# Redesigning a minibinder against the bS18 alanine N-acetyltransferase

The starting design is a 70-residue minibinder whose two helices rest against the [ribosomal protein bS18]-alanine N-acetyltransferase from Pseudomonadota, with a C-terminal loop extending across the enzyme. All structures and binding effects here are computed, not measured.

Target: MDESMSALPTPPANARPARRQARLEVRFEALTLARLDAVLAVEQSAYPNPWTRGNFTDAIASGYQAQVLMAGEHLLGYFVAMMGVDEVHLLNITVAPAFQRQGWARVLLDALTLWARRRGAQWLWLEVRVSNLRAQHVYQAQGFRCVGERKRYYPAAQGGWREDAMIMSLAL

Starting binder: DEAAQREWRRRNKDLQDRIFQLKDDFDRGLEREPGSERLERDYKRRYSELWEQMYALRREHGFDVGRGLA

In silico complex, binder last:
Amino acid sequence: MDESMSALPTPPANARPARRQARLEVRFEALTLARLDAVLAVEQSAYPNPWTRGNFTDAIASGYQAQVLMAGEHLLGYFVAMMGVDEVHLLNITVAPAFQRQGWARVLLDALTLWARRRGAQWLWLEVRVSNLRAQHVYQAQGFRCVGERKRYYPAAQGGWREDAMIMSLAL
Amino acid sequence: DEAAQREWRRRNKDLQDRIFQLKDDFDRGLEREPGSERLERDYKRRYSELWEQMYALRREHGFDVGRGLA
Repeated sequence: MDESMSALPTPPANARPARRQARLEVRFEALTLARLDAVLAVEQSAYPNPWTRGNFTDAIASGYQAQVLMAGEHLLGYFVAMMGVDEVHLLNITVAPAFQRQGWARVLLDALTLWARRRGAQWLWLEVRVSNLRAQHVYQAQGFRCVGERKRYYPAAQGGWREDAMIMSLAL
Repeated sequence: DEAAQREWRRRNKDLQDRIFQLKDDFDRGLEREPGSERLERDYKRRYSELWEQMYALRREHGFDVGRGLA
């Protein structure tokens, strides 16, 4: 017997109880101005010092690799990265709060890594707040390793001193 | 502010162009002097200097580079 649709929104996958494994269909799209309002809403909800609209429009105008991960019309997350010569610098990677802790960070990082490799990059670089242990563990699970730090790199998150960044790299 | 955004974009574009121009100049130099260690050292030094300027530009405007997952 098919489960009837409840008063809640449509189930996230064409879920039917009879032994089907409903899979959340996802796709990557370019992060364009058309998606920017949704991206900003997620960004503002995810960080105490969010990127501004100008930061995103500057990234787009500068030709950075910027992608959103979508499930239907739901924005699950996004990343913004720039090419250097033989390397890629991850500038922003975000999973929407409602979808965090469900493995989407790995999906974003896998897509970025594949893209970087196909472009011939030898290294993927990022910075992360030294206090952000969860993100550090996610990156370590992806093969990133700590290679240094930048003192007082980040704005204060909680009304205090600027915070150090851990520099991490991944050999591609 | 619109003026600050245009200035940031200009500075960022300039650094970006200089990074890739530096690579092009290095490649052309190596065509004339294959295996030149002097060219390679000069390239690596200038590349690092341009990237440090790029990081300073992002820090100056409050960009959380490598922002990570909350």

Helix 1 lies along the target's Asp58, Ser62 and Val85. Helix 2 faces its Met82, Glu87, His89 and Arg150, and the loop runs past its Tyr154, Trp51 and Ile93. Each design is compared with the reference, the best binder so far. Mutated residues always belong to the binder, and the partners they touch to the target.

## 1. Arg9 to Lys, Phe63 to Val

Arg9 in helix 1 forms a salt bridge with Asp58 and touches Ala61, while Phe63 in the loop rests on the target's Trp51 and Asn55. Together, the mutations are predicted to diminish binding. Lysine keeps the bridge but loses Ala61, and valine reaches only Trp51. Both smaller side chains cover less of the target, so either could be responsible.

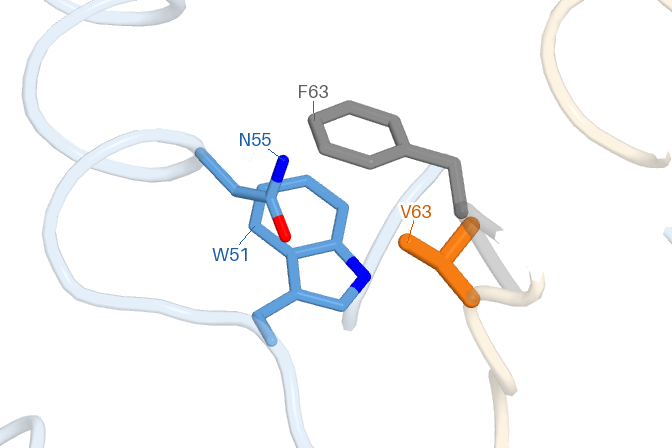
Phe63 to Val beside target Trp51 and Asn55, with the old side chain gray, the new one orange and target residues blue. Each close-up shows one of several predicted models, with close polar atoms joined by dashes; the discussion ignores those that don't recur across predictions.

## 2. Lys23 to Leu, Gly66 to Asn

Lys23 in helix 1 leans on Val85, and the backbone of Gly66 in the loop hydrogen-bonds to Leu91 and Tyr154. Predicted binding is sharply reduced. The complex can no longer be modelled reliably, so new contacts cannot be read. A backbone held this close may leave no room for a side chain at 66, though Leu23 could also contribute.

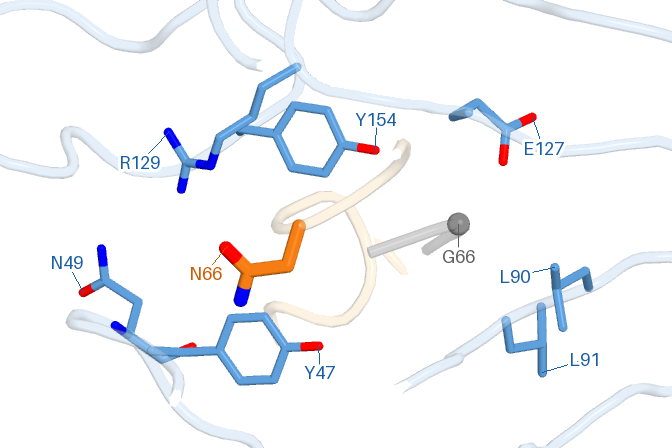
Gly66 to Asn, superimposed on the earlier pose, near target Leu91, Arg129 and Tyr154.

## 3. Phe20 to Met, Arg67 to Met

Phe20 in helix 1 covers Gly84 and Val85. Arg67 in the loop pairs with Glu43, hydrogen-bonds to the Asn49 backbone and lies against the target's Tyr47, Pro50 and Trp51. With both methionines, predicted binding is reduced. Met20 only grazes Val85, and Met67 only brushes Tyr47 and Asn132. The design gives up both a flat packing surface and a polar anchor, and either loss may matter.

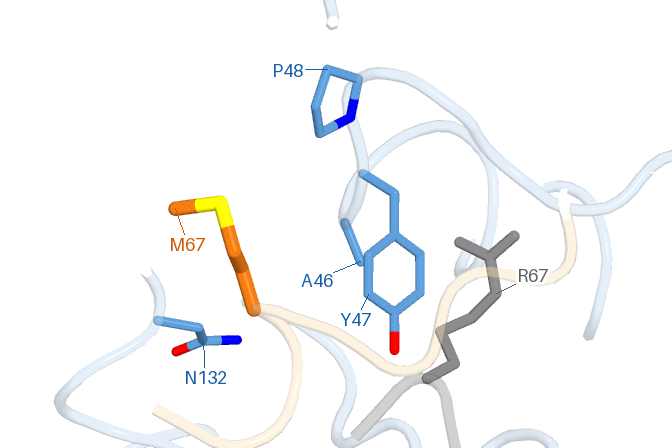
Arg67 to Met near target Tyr47 and Asn132, with the old binder overlaid on the new pose.

## 4. Ala70 to Ser

The terminal Ala70 makes only glancing contact with Ala46, Gln100, Asn132 and Arg134. Serine is predicted to boost binding, and this design becomes the reference.

Ser70 itself just skims Val95, Gln100 and Ala105. Elsewhere, binder Arg58 gains a salt bridge to Glu127 and binder His61 meets Asn55 and Asp58, while the loop loses links to Arg129, Tyr153 and Leu91. Any benefit seems to come from this resettling.

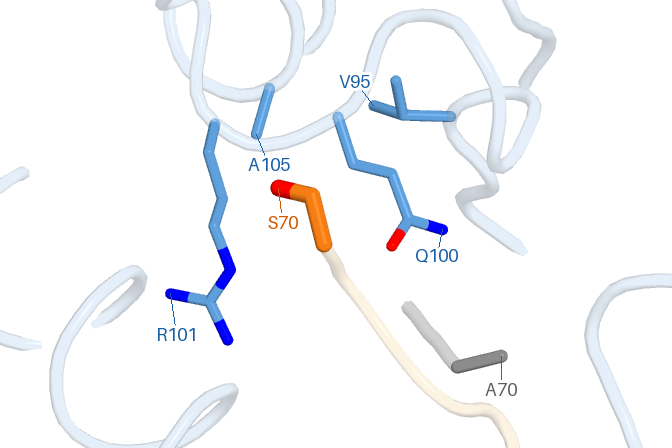
Ala70 to Ser near target Val95, Gln100 and Ala105, with the old binder overlaid on the new pose.

## 5. Arg59 to Ala

Arg59, late in helix 2, sits near the like charge of the target's Arg162. Replacing it is predicted to diminish binding. Alanine removes that repulsion and touches Tyr153, while binder Arg9 slips off Ala61. These contacts do not readily explain the loss.

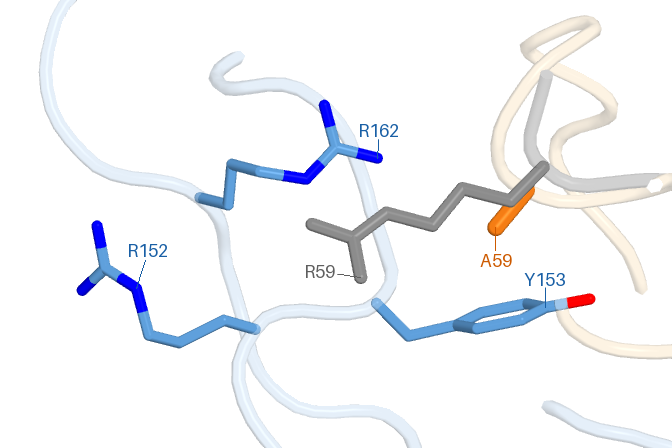
Arg59 to Ala beside target Arg152, Tyr153 and Arg162.

## 6. Asp64 to Glu

In the loop, Asp64 touches Tyr153 and forms a salt bridge with Arg162. Predicted binding is essentially unchanged, and the reference keeps aspartate. Glutamate preserves both contacts and extends to Tyr154 and Pro155, suggesting that either length of acid fits here.

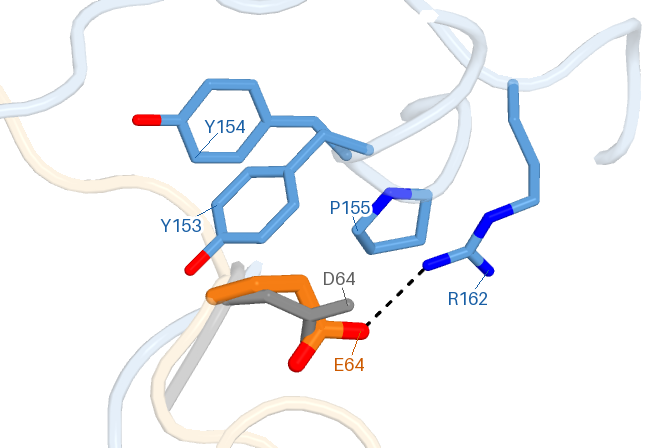
Asp64 to Glu among target Tyr153, Tyr154, Pro155 and Arg162.

## 7. Gln5 to His, Trp8 to Phe

Early in helix 1, Gln5 hydrogen-bonds to Asp58 and the Gly54 backbone, and Trp8 lies on Asp58. Predicted binding is improved, so both mutations enter the reference.

His5 keeps the bond to Asp58 and packs against Gly54, while Phe8 still covers Asp58. Binder Tyr55 also gains a hydrogen bond to His89. The two compact rings may fit this target helix better, but their contributions cannot be separated.

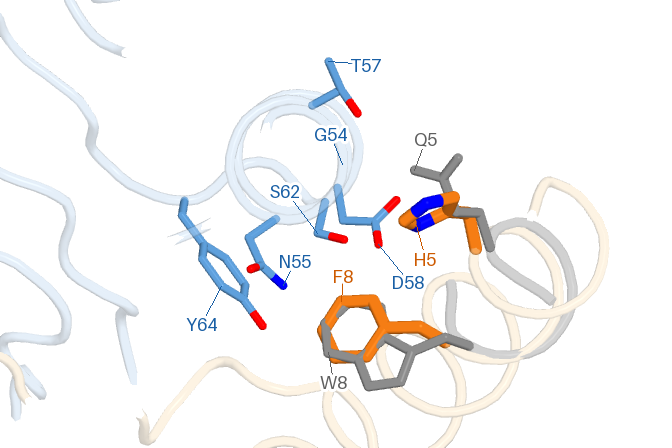
Gln5 to His and Trp8 to Phe near target Gly54 and Asp58.

## 8. Asn12 to Leu, Tyr55 to Asp

Asn12 in helix 1 hydrogen-bonds to Tyr64. Tyr55 in helix 2 bonds to His89 and rests on Arg150. This pair is predicted to diminish binding greatly. Leu12 still touches Tyr64 but cannot hydrogen-bond through its side chain. Asp55 gains a salt bridge to Arg150, yet sits close to the acidic Glu127. Repulsion, the missing ring and the lost hydrogen bonds could all outweigh the new bridge.

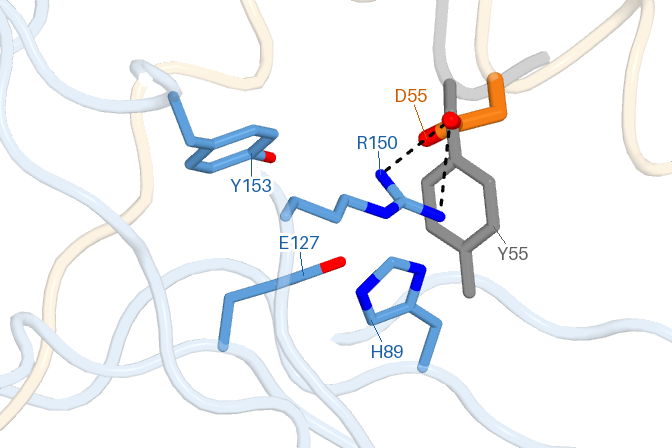
Tyr55 to Asp among target His89, Glu127 and Arg150.

## 9. Ser70 to Ala

In the current reference, Ser70 lies against the target's Ala46 and Tyr47. Restoring alanine leaves predicted binding about the same, and serine stays. Ala70 makes only faint contact with Gln100, Asn132 and Arg134. The benefit seen in design 4 may therefore depend on the surrounding sequence, and the hydroxyl looks dispensable here.

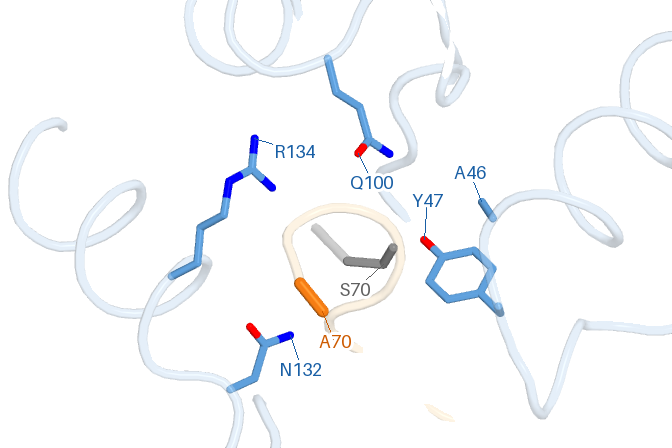
Ser70 to Ala near target Ala46, Tyr47 and Gln100.

## 10. Phe8 to Trp, Trp51 to Tyr

Phe8 sits on Asp58, and the binder's Trp51 in helix 2 spans Met82, Gly84 and His89. Predicted binding is strongly reduced. Trp8 still meets Asp58, but Tyr51 retains only His89. Since earlier references carried Trp8, I suspect the narrower ring at 51, although this design does not isolate it.

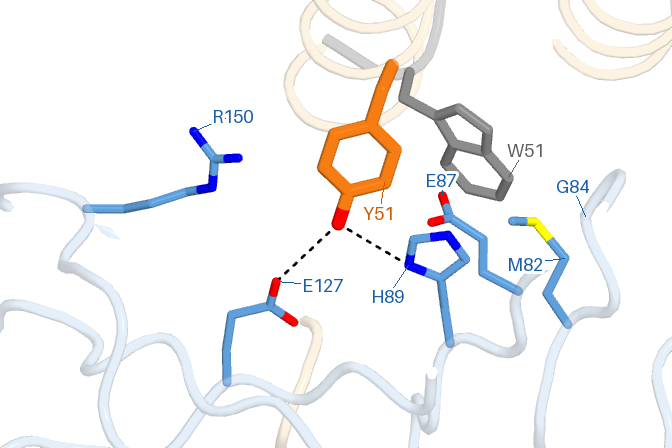
Trp51 to Tyr against target Met82, Gly84 and His89.

## 11. Arg9 to Val, Arg67 to Phe

Arg9 bridges to Asp58 and touches Ala61. Arg67 binds Glu43 and the Asn49 backbone while lying along the target's Trp51, Leu91 and Asn92. The two mutations are predicted to diminish binding. Val9 keeps only Ala61, and Phe67 makes slight contact with Tyr47 and Asn132. Neither can donate a side-chain hydrogen bond, which probably leaves both acidic sites poorly matched.

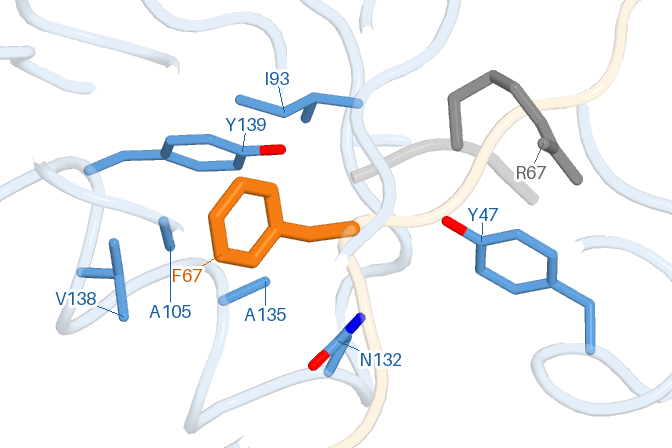
Arg67 to Phe near target Tyr47, Ile93 and Asn132, with the old binder overlaid on the new pose.

## 12. Met54 to Pro, Leu69 to Glu

Met54 in helix 2 touches Met82, and Leu69 in the loop nestles among Ile93, Ala105, Ala135 and Val138. Here predicted binding is severely reduced. Pro54 has no stable target contact, and Glu69 only skims Val95, Ala105 and Arg134. Proline tends to disrupt helices and a carboxylate suits a hydrophobic pocket poorly, so either mutation might suffice.

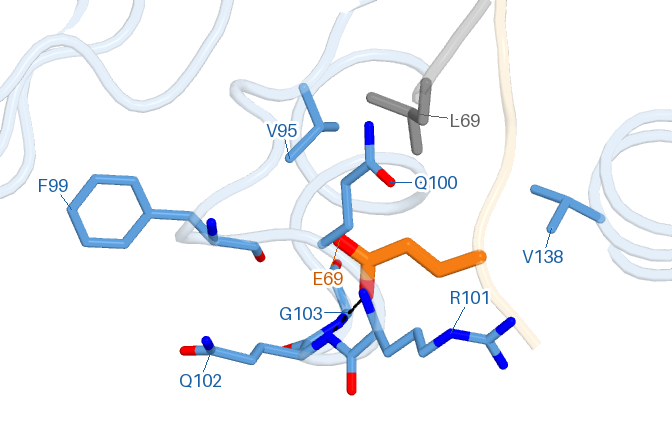
Leu69 to Glu near target Val95, Gln100 and Val138, with the old binder overlaid on the new pose.

## 13. His61 to Phe, Arg67 to Gln

His61, at the end of helix 2, hydrogen-bonds to Asn55 through its backbone. Arg67 is anchored to Glu43 and the Asn49 backbone. This combination is predicted to boost binding and becomes the reference.

Phe61 keeps the backbone bond. Gln67 hydrogen-bonds to both Glu43 and Asn49, packs against the target's Tyr47, Trp51 and Asn92, and adds a backbone bond to Ile93. Binder Arg59 also engages Tyr153. Position 67 seems to need hydrogen-bond donors more than charge, though Phe61 may share the credit.

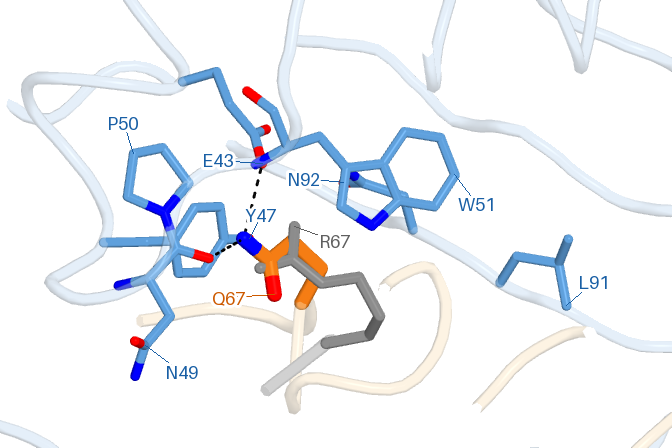
Arg67 to Gln among target Glu43, Tyr47, Asn49 and Trp51.

## 14. Phe63 to His, Val65 to Tyr

Phe63 rests on the target's Trp51 and Asn55. Val65 touches Pro155, and its backbone bonds to Arg129. The pair is predicted to diminish binding substantially. His63 leaves Trp51 for hydrogen bonds with Asn55 and Asp58, while Tyr65 only brushes Leu91, Tyr153 and Tyr154. Binder Arg58 and Arg59 lose Glu127 and Tyr153, respectively, suggesting that one or both mutations unseat this stretch.

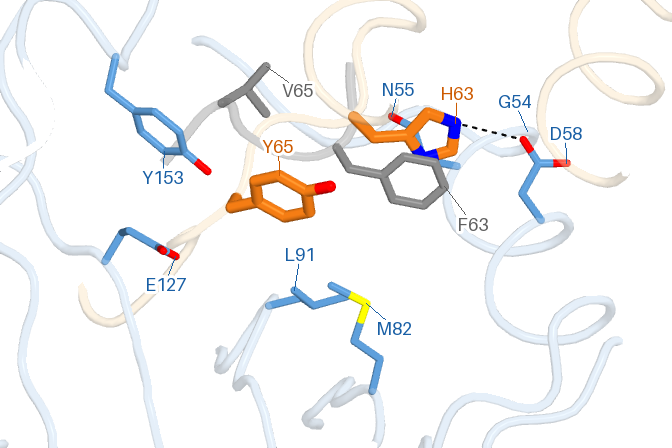
Val65 to Tyr and Phe63 to His near target Asn55, Asp58 and Tyr153, with the old binder overlaid on the new pose.

## 15. Asn12 to Tyr, Phe20 to Thr

Asn12 hydrogen-bonds to Ser62 and Tyr64, and Phe20 covers Gly84 and Val85. Predicted binding is greatly reduced. Tyr12 packs against Ser62, Tyr64 and Met82 without those bonds, and Thr20 scarcely reaches Val85. This echoes designs 3 and 8, although neither position has been changed alone.

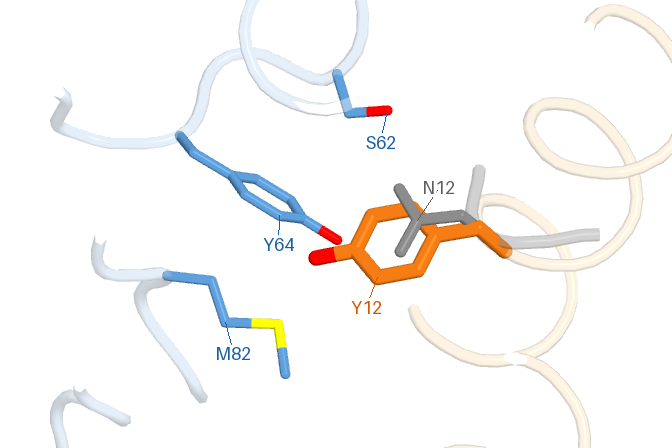
Asn12 to Tyr beside target Ser62, Tyr64 and Met82.

## 16. Tyr55 to Leu

The ring of Tyr55 now lies against Arg150. Leucine is predicted to diminish binding. It touches His89 instead and leaves the arginine. An aromatic face can pair favorably with a guanidinium group, which may explain why tyrosine does better here than either this design or the one carrying aspartate.

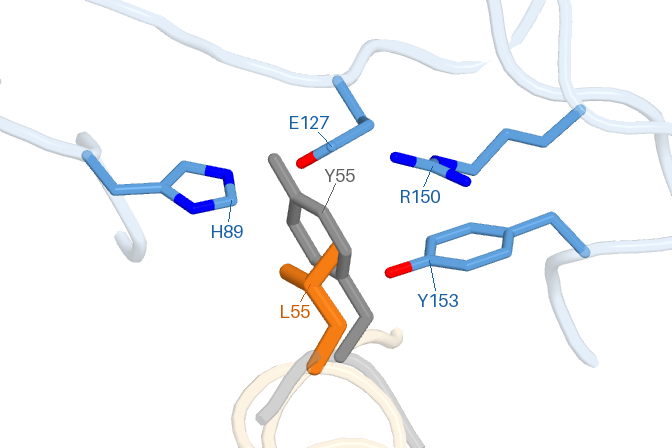
Tyr55 to Leu among target His89, Glu127 and Arg150.

## 17. Val65 to Tyr

Val65, with its Pro155 contact and backbone bond to Arg129, now changes alone. Predicted binding is sharply reduced. Tyrosine still touches Pro155, but the Arg129 bond disappears, binder Arg59 leaves Tyr153, and Phe63 loses its backbone bond to the target's Trp51. The bulky ring probably displaces the loop, and could by itself account for design 14.

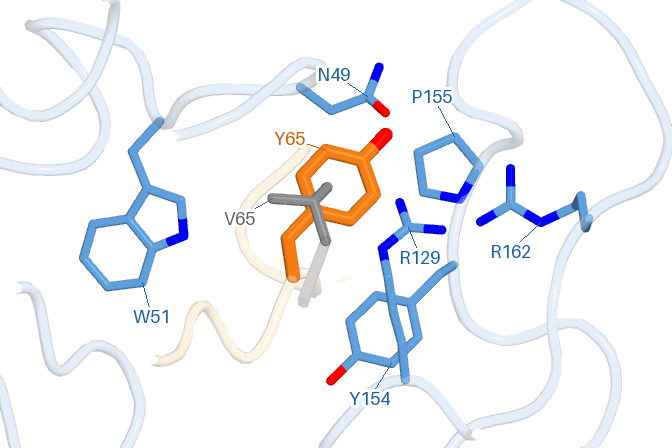
Val65 to Tyr near target Arg129, Tyr154 and Pro155.

## What this target wants

Design 13 is the best overall, carrying Gln5 to His, Trp8 to Phe, His61 to Phe, Arg67 to Gln and Ala70 to Ser. Its interface is modelled with confidence, and predicted binding is greatly improved over the start.

Final binder: DEAAHREFRRRNKDLQDRIFQLKDDFDRGLEREPGSERLERDYKRRYSELWEQMYALRREFGFDVGQGLS

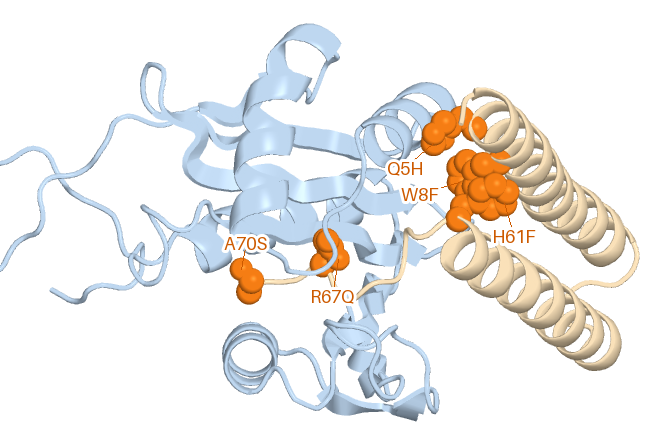
The final complex, with the target pale blue, the binder pale orange and side chains that differ from the start as orange spheres.

Along helix 1, the predictions favor His5, Phe8 and Arg9 around the target's Asp58, a small hydrogen-bonding residue at 12 facing Ser62 and Tyr64, and an aromatic at 20 over Gly84 and Val85. On helix 2, they favor the binder's broad Trp51 over Met82 and His89, Tyr55 against Arg150, and Arg59 despite its positive neighbor. Binder Tyr47, Glu52 and Arg58 supply further polar contacts that were never varied.

In the loop, they favor Phe63 on the target's Trp51, a compact residue at 65, glycine at 66, a donor such as glutamine at 67 for Glu43 and Asn49, and leucine at 69 in the pocket by Ile93 and Val138. Position 64 accepts either acid, and 70 appears forgiving.

The predictions argue against bulk at 65, nonpolar residues at 67, charge at 69, proline within helix 2, and trimming the aromatics at 20, 51, 55 and 63. The evidence is firmest for 55, 59 and 65, where single mutations reduce predicted binding; the other warnings rest on paired changes.